Designing a minibinder for a Thalassotalea thermonuclease family protein

How can a small helical protein cover an oily patch that is ringed by charges and exposed backbone? This site, on a thermonuclease family protein from Thalassotalea, poses that problem: a binder must shield nonpolar side chains from water without stranding the polar groups beside them.

Target sequence: MSFSRRFFALLTWLGLSLFSPFLFGNYGSVTVASIVNVYDGDTFRANIAHWPDVIGNNTPIRINAVDTPEIRGKCAAEKQLAIQARDFTREQLLKAELIELRNIERGKYFRLVADVYLDGQSLAQQLLSHGLARPYDGNKRQSWCTGTS

Starting binder: RREFDDDDLAEFGRLLRRRFERKGESPENLAIIDAFFSQPPDDPASEYLEAFIALRPDYPEAREIYEELQRR

Folding the sequences together gives this model.
Amino acid sequence: MSFSRRFFALLTWLGLSLFSPFLFGNYGSVTVASIVNVYDGDTFRANIAHWPDVIGNNTPIRINAVDTPEIRGKCAAEKQLAIQARDFTREQLLKAELIELRNIERGKYFRLVADVYLDGQSLAQQLLSHGLARPYDGNKRQSWCTGTS
Amino acid sequence: RREFDDDDLAEFGRLLRRRFERKGESPENLAIIDAFFSQPPDDPASEYLEAFIALRPDYPEAREIYEELQRR
Repeated sequence: MSFSRRFFALLTWLGLSLFSPFLFGNYGSVTVASIVNVYDGDTFRANIAHWPDVIGNNTPIRINAVDTPEIRGKCAAEKQLAIQARDFTREQLLKAELIELRNIERGKYFRLVADVYLDGQSLAQQLLSHGLARPYDGNKRQSWCTGTS
Repeated sequence: RREFDDDDLAEFGRLLRRRFERKGESPENLAIIDAFFSQPPDDPASEYLEAFIALRPDYPEAREIYEELQRR
């Protein structure tokens, strides 16, 4: 039997592109240098440490995977809960010693969508556990107002 | 004004990077700018860039590049 198989030498050219956090399809993990403003429970503006100012200064941040009530919601219950969620988010952000944005993606209107971690704890999970947010995957928002369709 | 597509967004990023490179921006910061504009947002490119320019009045390079792309 003549030699009938050839092993193709797979020259896997592993061009190790060094080590940018952006090689994985997002902006990696970054630290917030300071909080500029908190607009509602799931959205705030921040200065991002070590990013060039053209993209990192006063940048809008949306907290991933949660939806908080809107300040301008349709009913009094929604508006009141929205104020509570905003004040909670503001307090947690201002108390934290280390604020990290993980798994950063670009969102609408030049904003970042990120998992926000405060001293190692998920802000989204804190909002959920306090009843100030609901899980959200980008689909239709659920009403915060009871009893109507 | 014409609507931009993802190729226009990528070209915007390249031109912006070049402006900062000529001003002596660090290689680390240039790489961050590249990475930022290399991934398209969910929004149409025109709306995304208009929001970016509105938030960056201190960076006239952004508006200048936007207007140049509009003329192409």

Every structure and outcome here is a computer model's prediction, with no laboratory measurement behind it.

At the outset, the binder's second and third helices meet the target's V54, I55 and F110, while its loops reach the polar borders around D53 and R106. Each candidate is built on the running best, initially the starting binder, and compared with it.

What does F52L do in the binder's third helix? Prediction: it is about neutral, and the running best stands. Phenylalanine touches the target's V54, I55 and F110, whereas leucine keeps only F110. The binder's L16 now reaches V54, which may compensate.

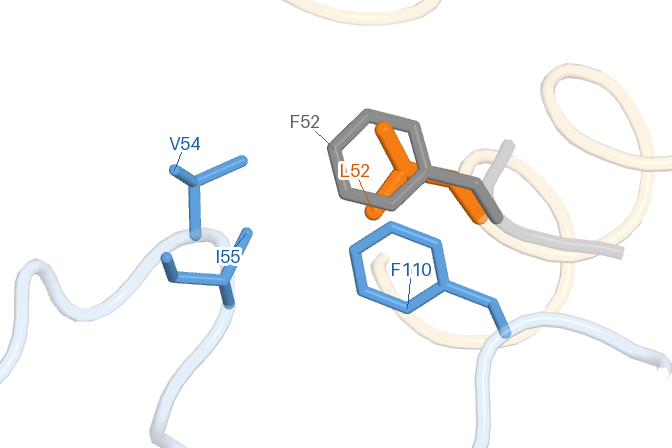
F52L beside the target's V54, I55 and F110, with the old side chain gray, the new one orange and target residues blue. Only one of the repeated predictions is pictured each time, with dashes for its possible hydrogen bonds; the text goes by what most predictions agree on, which may be fewer bonds.

What about F37D in the second helix? Prediction: a large loss. The original ring rests against the target's I55, and with aspartate the model finds no reliable way to dock the binder. Burying a charge beside a hydrocarbon side chain is probably costly.

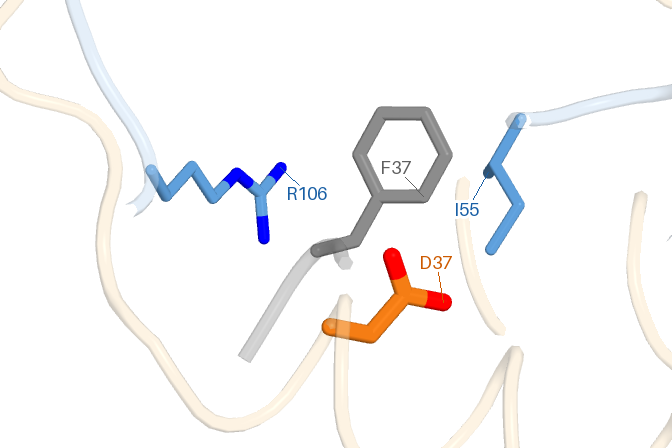
F37D near the target's I55 and R106.

How does F37N + Q39N + Y48F + A51N fare? Prediction: it is far less likely to bind. The original residues meet the target's I55, R106, Y109 and F110, but the variant has no dependable pose. Blame cannot be assigned, although F37 is again among the residues replaced.

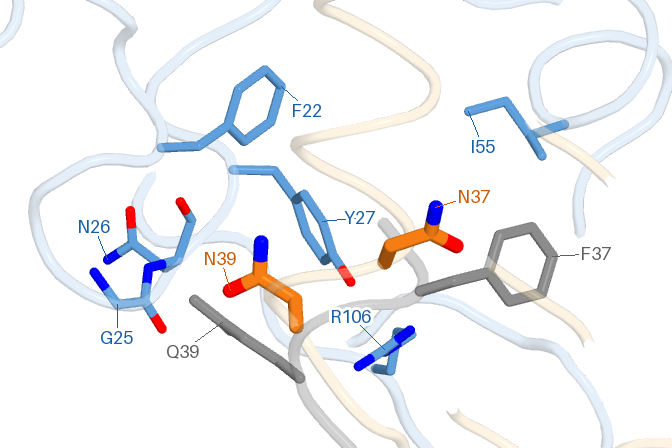
Q39N and F37N, overlaid on the running best's pose, near the target's Y27, I55 and R106.

And F20M + F37D + R56V + Y59A? Prediction: strongly deleterious, with no credible complex. The substitutions remove side chains that surround the target's V54, including the hydrogen-bonding R56. Since F37D is so damaging alone, we learn little about the others.

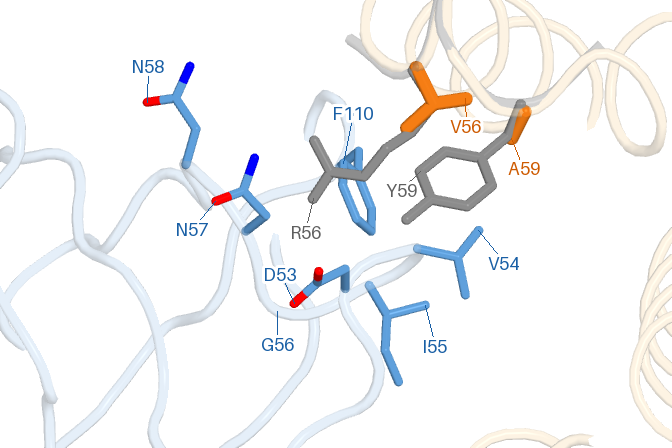
R56V and Y59A, overlaid on the running best's pose, near the target's D53, V54, N57 and F110.

What happens with F37L? Prediction: a much weaker binder. Leucine is nonpolar and might seem a fair partner for the target's I55, yet no convincing pose emerges. Oiliness is evidently insufficient, so the ring's shape may matter, perhaps also in supporting the binder's own fold.

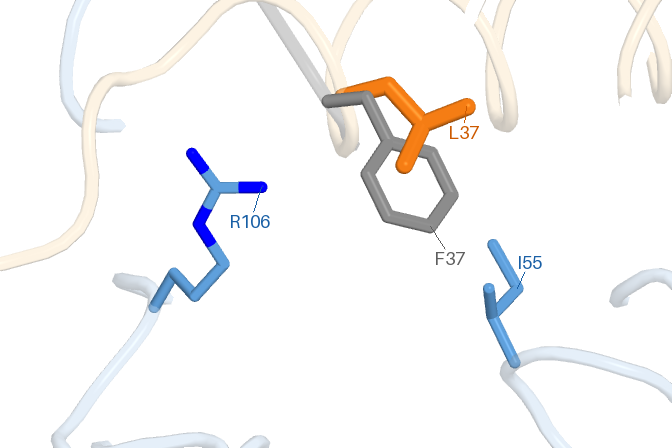
F37L near the target's I55 and R106.

What does R56Y do in the loop after the third helix? Prediction: a loss. Arginine hydrogen-bonds to the target's T59 and to the backbone of V54 and N57, while lying against V54 and F110. Tyrosine keeps most of this, shifting its backbone bond from V54 to I55. The contacts do not readily explain the decline, though arginine's flexibility and charge may suit backbone carbonyls better.

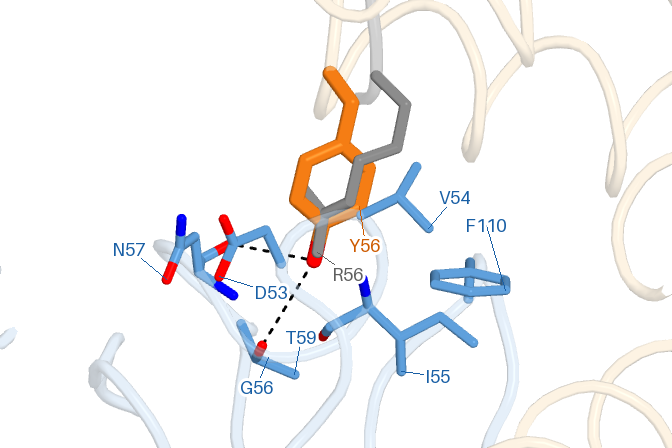
R56Y among the target's V54, I55, N57, T59 and F110.

How about A51L in the third helix? Prediction: deleterious. Alanine touches the target's Y109, and leucine adds F110, but the binder's F36 loses the target's W51. Extra bulk here may disturb the fit nearby.

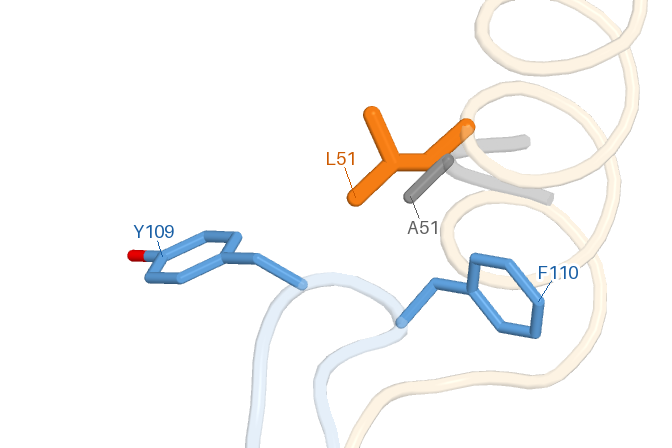
A51L beside the target's Y109 and F110.

What follows from F36Y + D43F, in the second helix and the loop after it? Prediction: little change, so neither is kept. Tyrosine preserves most of the ring's contacts, losing the target's Y27. Phenylalanine at binder position 43 stays against the target's K108 and trades a hydrogen bond to the Y109 backbone for nonpolar contact, possibly an even exchange.

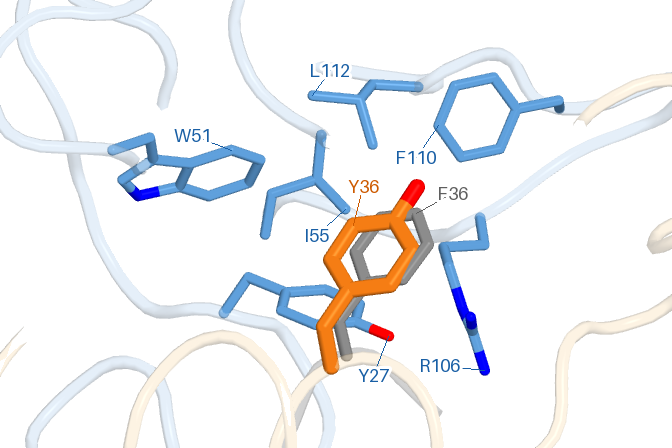
F36Y among the target's Y27, W51, I55, R106, F110 and L112.

Where does F52E + Y59I lead? Prediction: to a large loss, with no trustworthy pose. The original rings cover the target's D53, V54, I55 and F110. A glutamate facing that largely oily surface is a plausible culprit, but it is not tested alone.

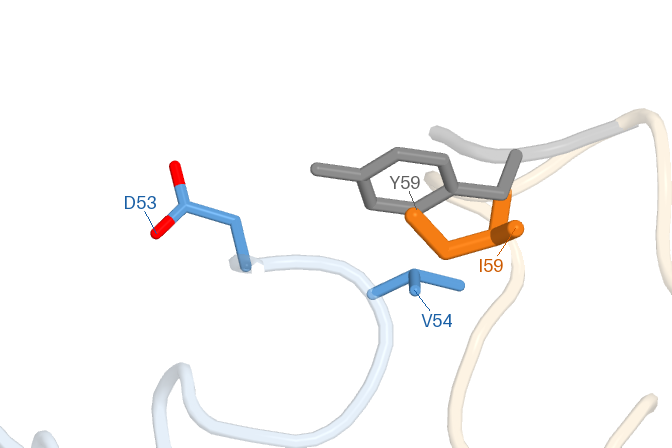
Y59I, overlaid on the running best's pose, near the target's D53 and V54.

What of A51W + R56W? Prediction: a weaker binder. The pose shifts. Tryptophan at binder position 51 still meets only the target's Y109, while the one at 56 keeps a bond to the N57 backbone but gives up those to V54 and T59. Crowding and lost hydrogen bonds could each contribute.

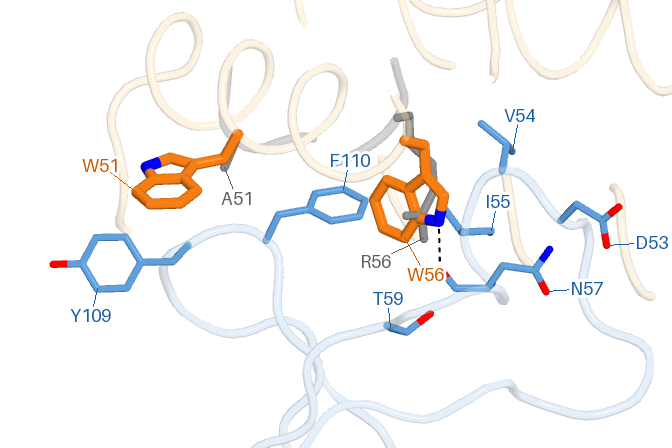
R56W and A51W near the target's V54, I55, N57, T59, Y109 and F110.

How does the model treat F36L + P41N + A51F + R56E? Prediction: binding becomes far less likely, and no pose is reliable. The binder loses a ring nestled among the target's W51, I55, R106 and F110, and glutamate cannot donate arginine's hydrogen bonds. These effects cannot be separated.

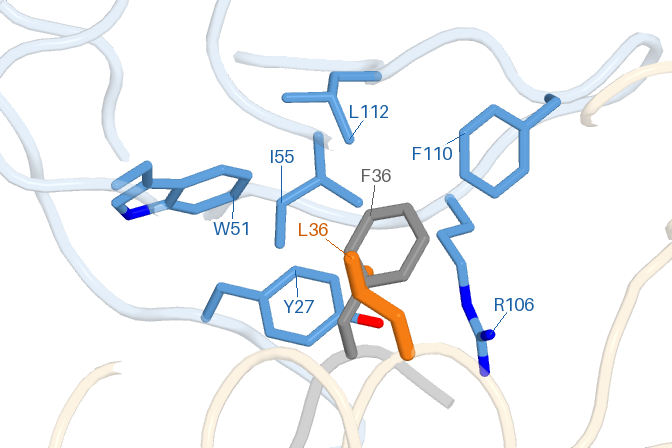
F36L among the target's W51, I55, R106 and F110.

What about L55Y + R56L? Prediction: a loss. At binder position 55, tyrosine keeps the target's P60 but exchanges F110 for R45. Leucine at 56 merely touches the target's V54, without hydrogen bonds, which may leave that loop poorly anchored.

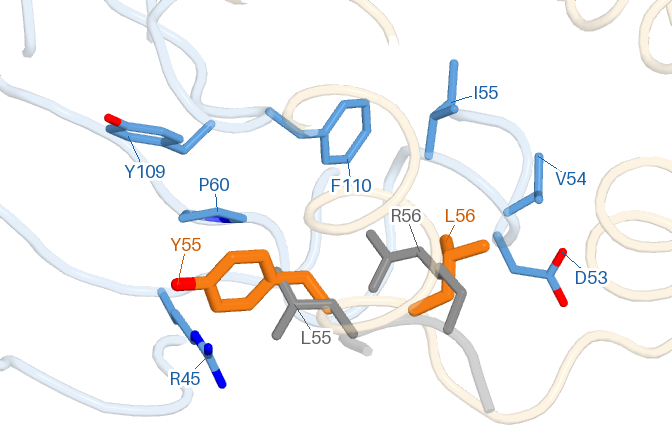
R56L and L55Y near the target's R45, V54, P60 and F110.

And F37Y + P40Q? Prediction: strongly deleterious. F37 normally meets the target's I55 and P40 only grazes R106; with both replaced, the model cannot place the binder convincingly. Even an added hydroxyl may be unwelcome at 37, although losing proline's rigidity could also matter.

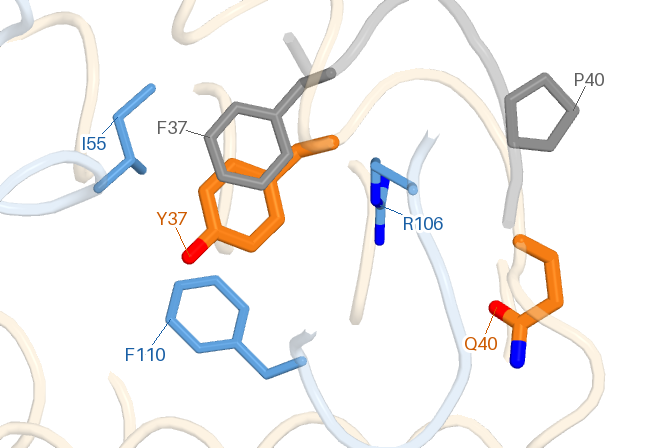
F37Y and P40Q near the target's I55, R106 and F110.

What does Y59I do alone, in the binder's loop? Prediction: it makes binding less likely. Tyrosine lies across the target's D53 and V54, while isoleucine only brushes V54. The shorter, branched side chain seems to lack the reach.

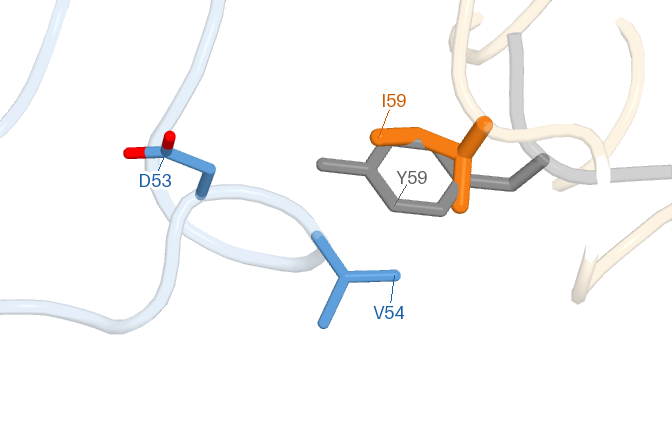
Y59I beside the target's D53 and V54.

How does F20Y + D43S fare, in the first helix and the loop before the third? Prediction: a gain, and this becomes the running best. Tyrosine retains contact with the target's V54 and adds a hydrogen bond to D53. Serine leaves the target's K108 but keeps the bond to the Y109 backbone and nestles against that residue. The binder's R56 also reaches the target's N58 backbone. Better polar pairing is a likely reason, though neither substitution earns the credit alone.

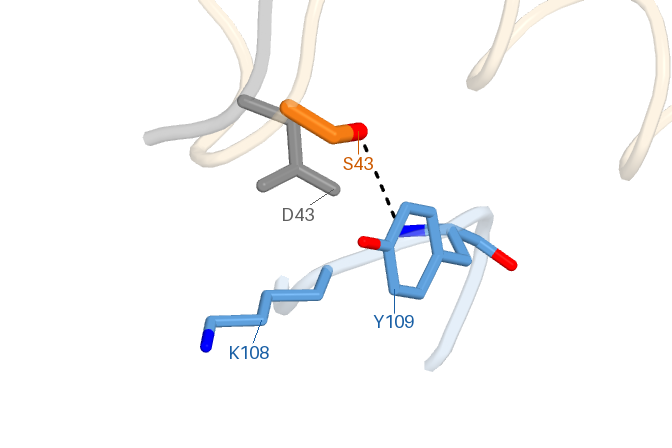
D43S beside the target's K108 and Y109.

What does A51F + R56Y do on this background? Prediction: a large loss. Phenylalanine finds no partner beyond the target's Y109, and tyrosine touches V54 without arginine's bonds to the V54, N57 and N58 backbone. This fits the earlier signs that these positions favor their original residues.

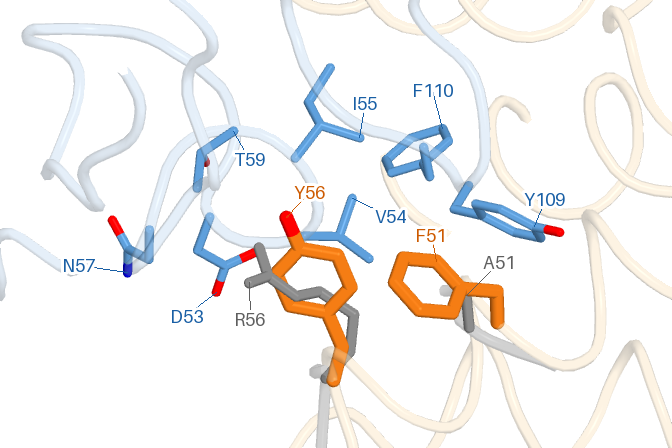
R56Y and A51F near the target's V54, N57, Y109 and F110.

What about F52I? Prediction: a much weaker binder. Like leucine earlier, isoleucine keeps the target's F110 and loses V54 and I55, so those contacts alone cannot explain the different outcome. Branching next to the backbone may suit the helix poorly, and the background has also changed.

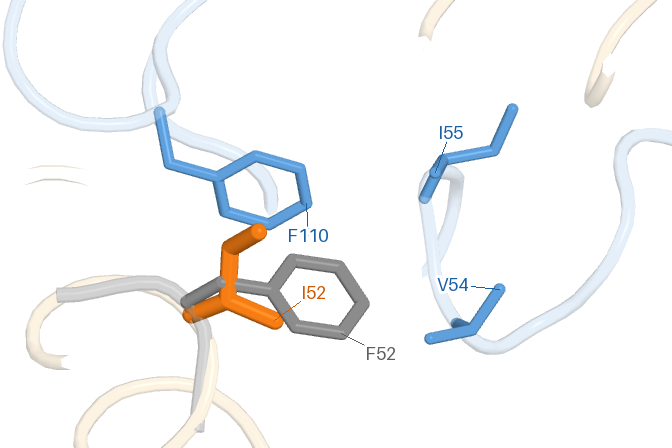
F52I beside the target's V54, I55 and F110.

What comes of F36Y + D42H + Y48M + Y59R? Prediction: beneficial, and all are carried into the running best. The binder's Y36 loses the target's W51 but adds hydrogen bonds involving Y27 and the F110 backbone. H42 extends contact from the target's K108 to G107, and M48 keeps Y109 and F110 while releasing R106. R59 retains the target's D53 but loses V54 and a hydrogen bond to N57. The gain belongs to the set as a whole.

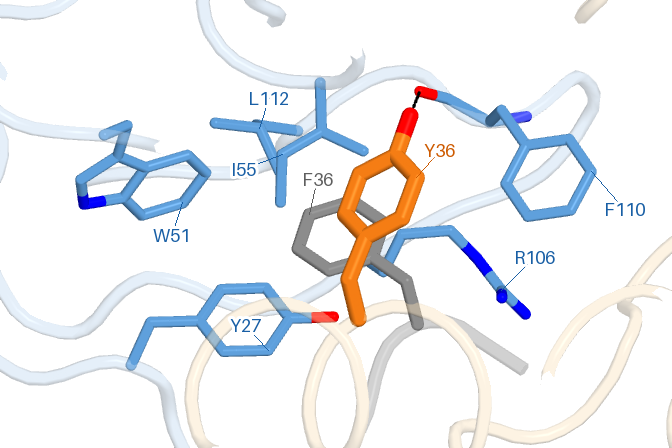
F36Y among the target's Y27, W51, I55, R106, F110 and L112.

And what does R59Y, a reversion, do? Prediction: a gain, giving a new running best. Tyrosine recovers the target's V54 and the bond to N57, and the binder's M48 now reaches R106. A hydroxyl-tipped ring apparently suits this spot better than a positive charge, even beside the target's D53. The previous gain therefore probably came despite Y59R.

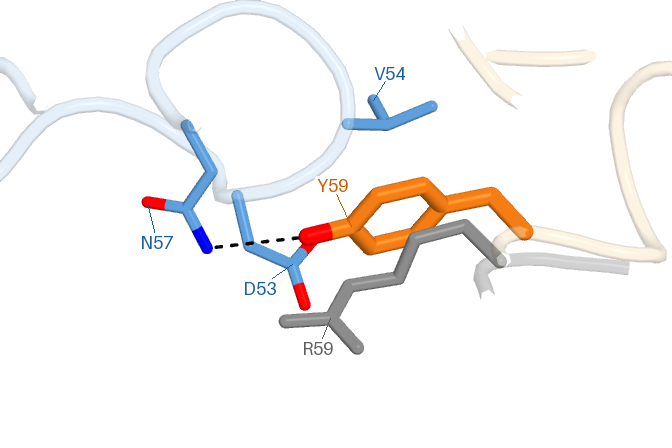
R59Y beside the target's D53, V54 and N57.

This candidate is the best overall, carrying F20Y + F36Y + D42H + D43S + Y48M. It has a confidently modelled interface and is expected to be a much stronger binder than the start.

Final binder: RREFDDDDLAEFGRLLRRRYERKGESPENLAIIDAYFSQPPHSPASEMLEAFIALRPDYPEAREIYEELQRR

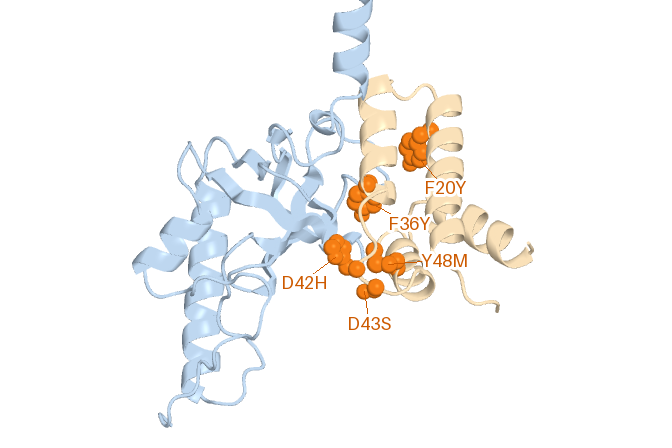
The final complex, with the target pale blue, the binder pale orange and side chains that differ from the start as orange spheres.

So what does this target want? The predictions favor nonpolar cover over its V54, I55 and F110, supplied by an aromatic ring at binder position 36 and phenylalanines at 37 and 52, with leucine tolerated at 52 in the starting background. At the polar border, they favor the binder's R56 for bonding to the target's backbone, Y59 for spanning D53, V54 and N57, and a small alanine at 51 facing Y109. The binder's Y20, Y36, H42, S43 and M48 are supported only in combination, with the tyrosines adding hydrogen bonds while keeping nonpolar contact. The predictions argue against replacing the binder's F37 or R56, enlarging A51, putting isoleucine at 52 or 59, and pointing acidic side chains into the oily center.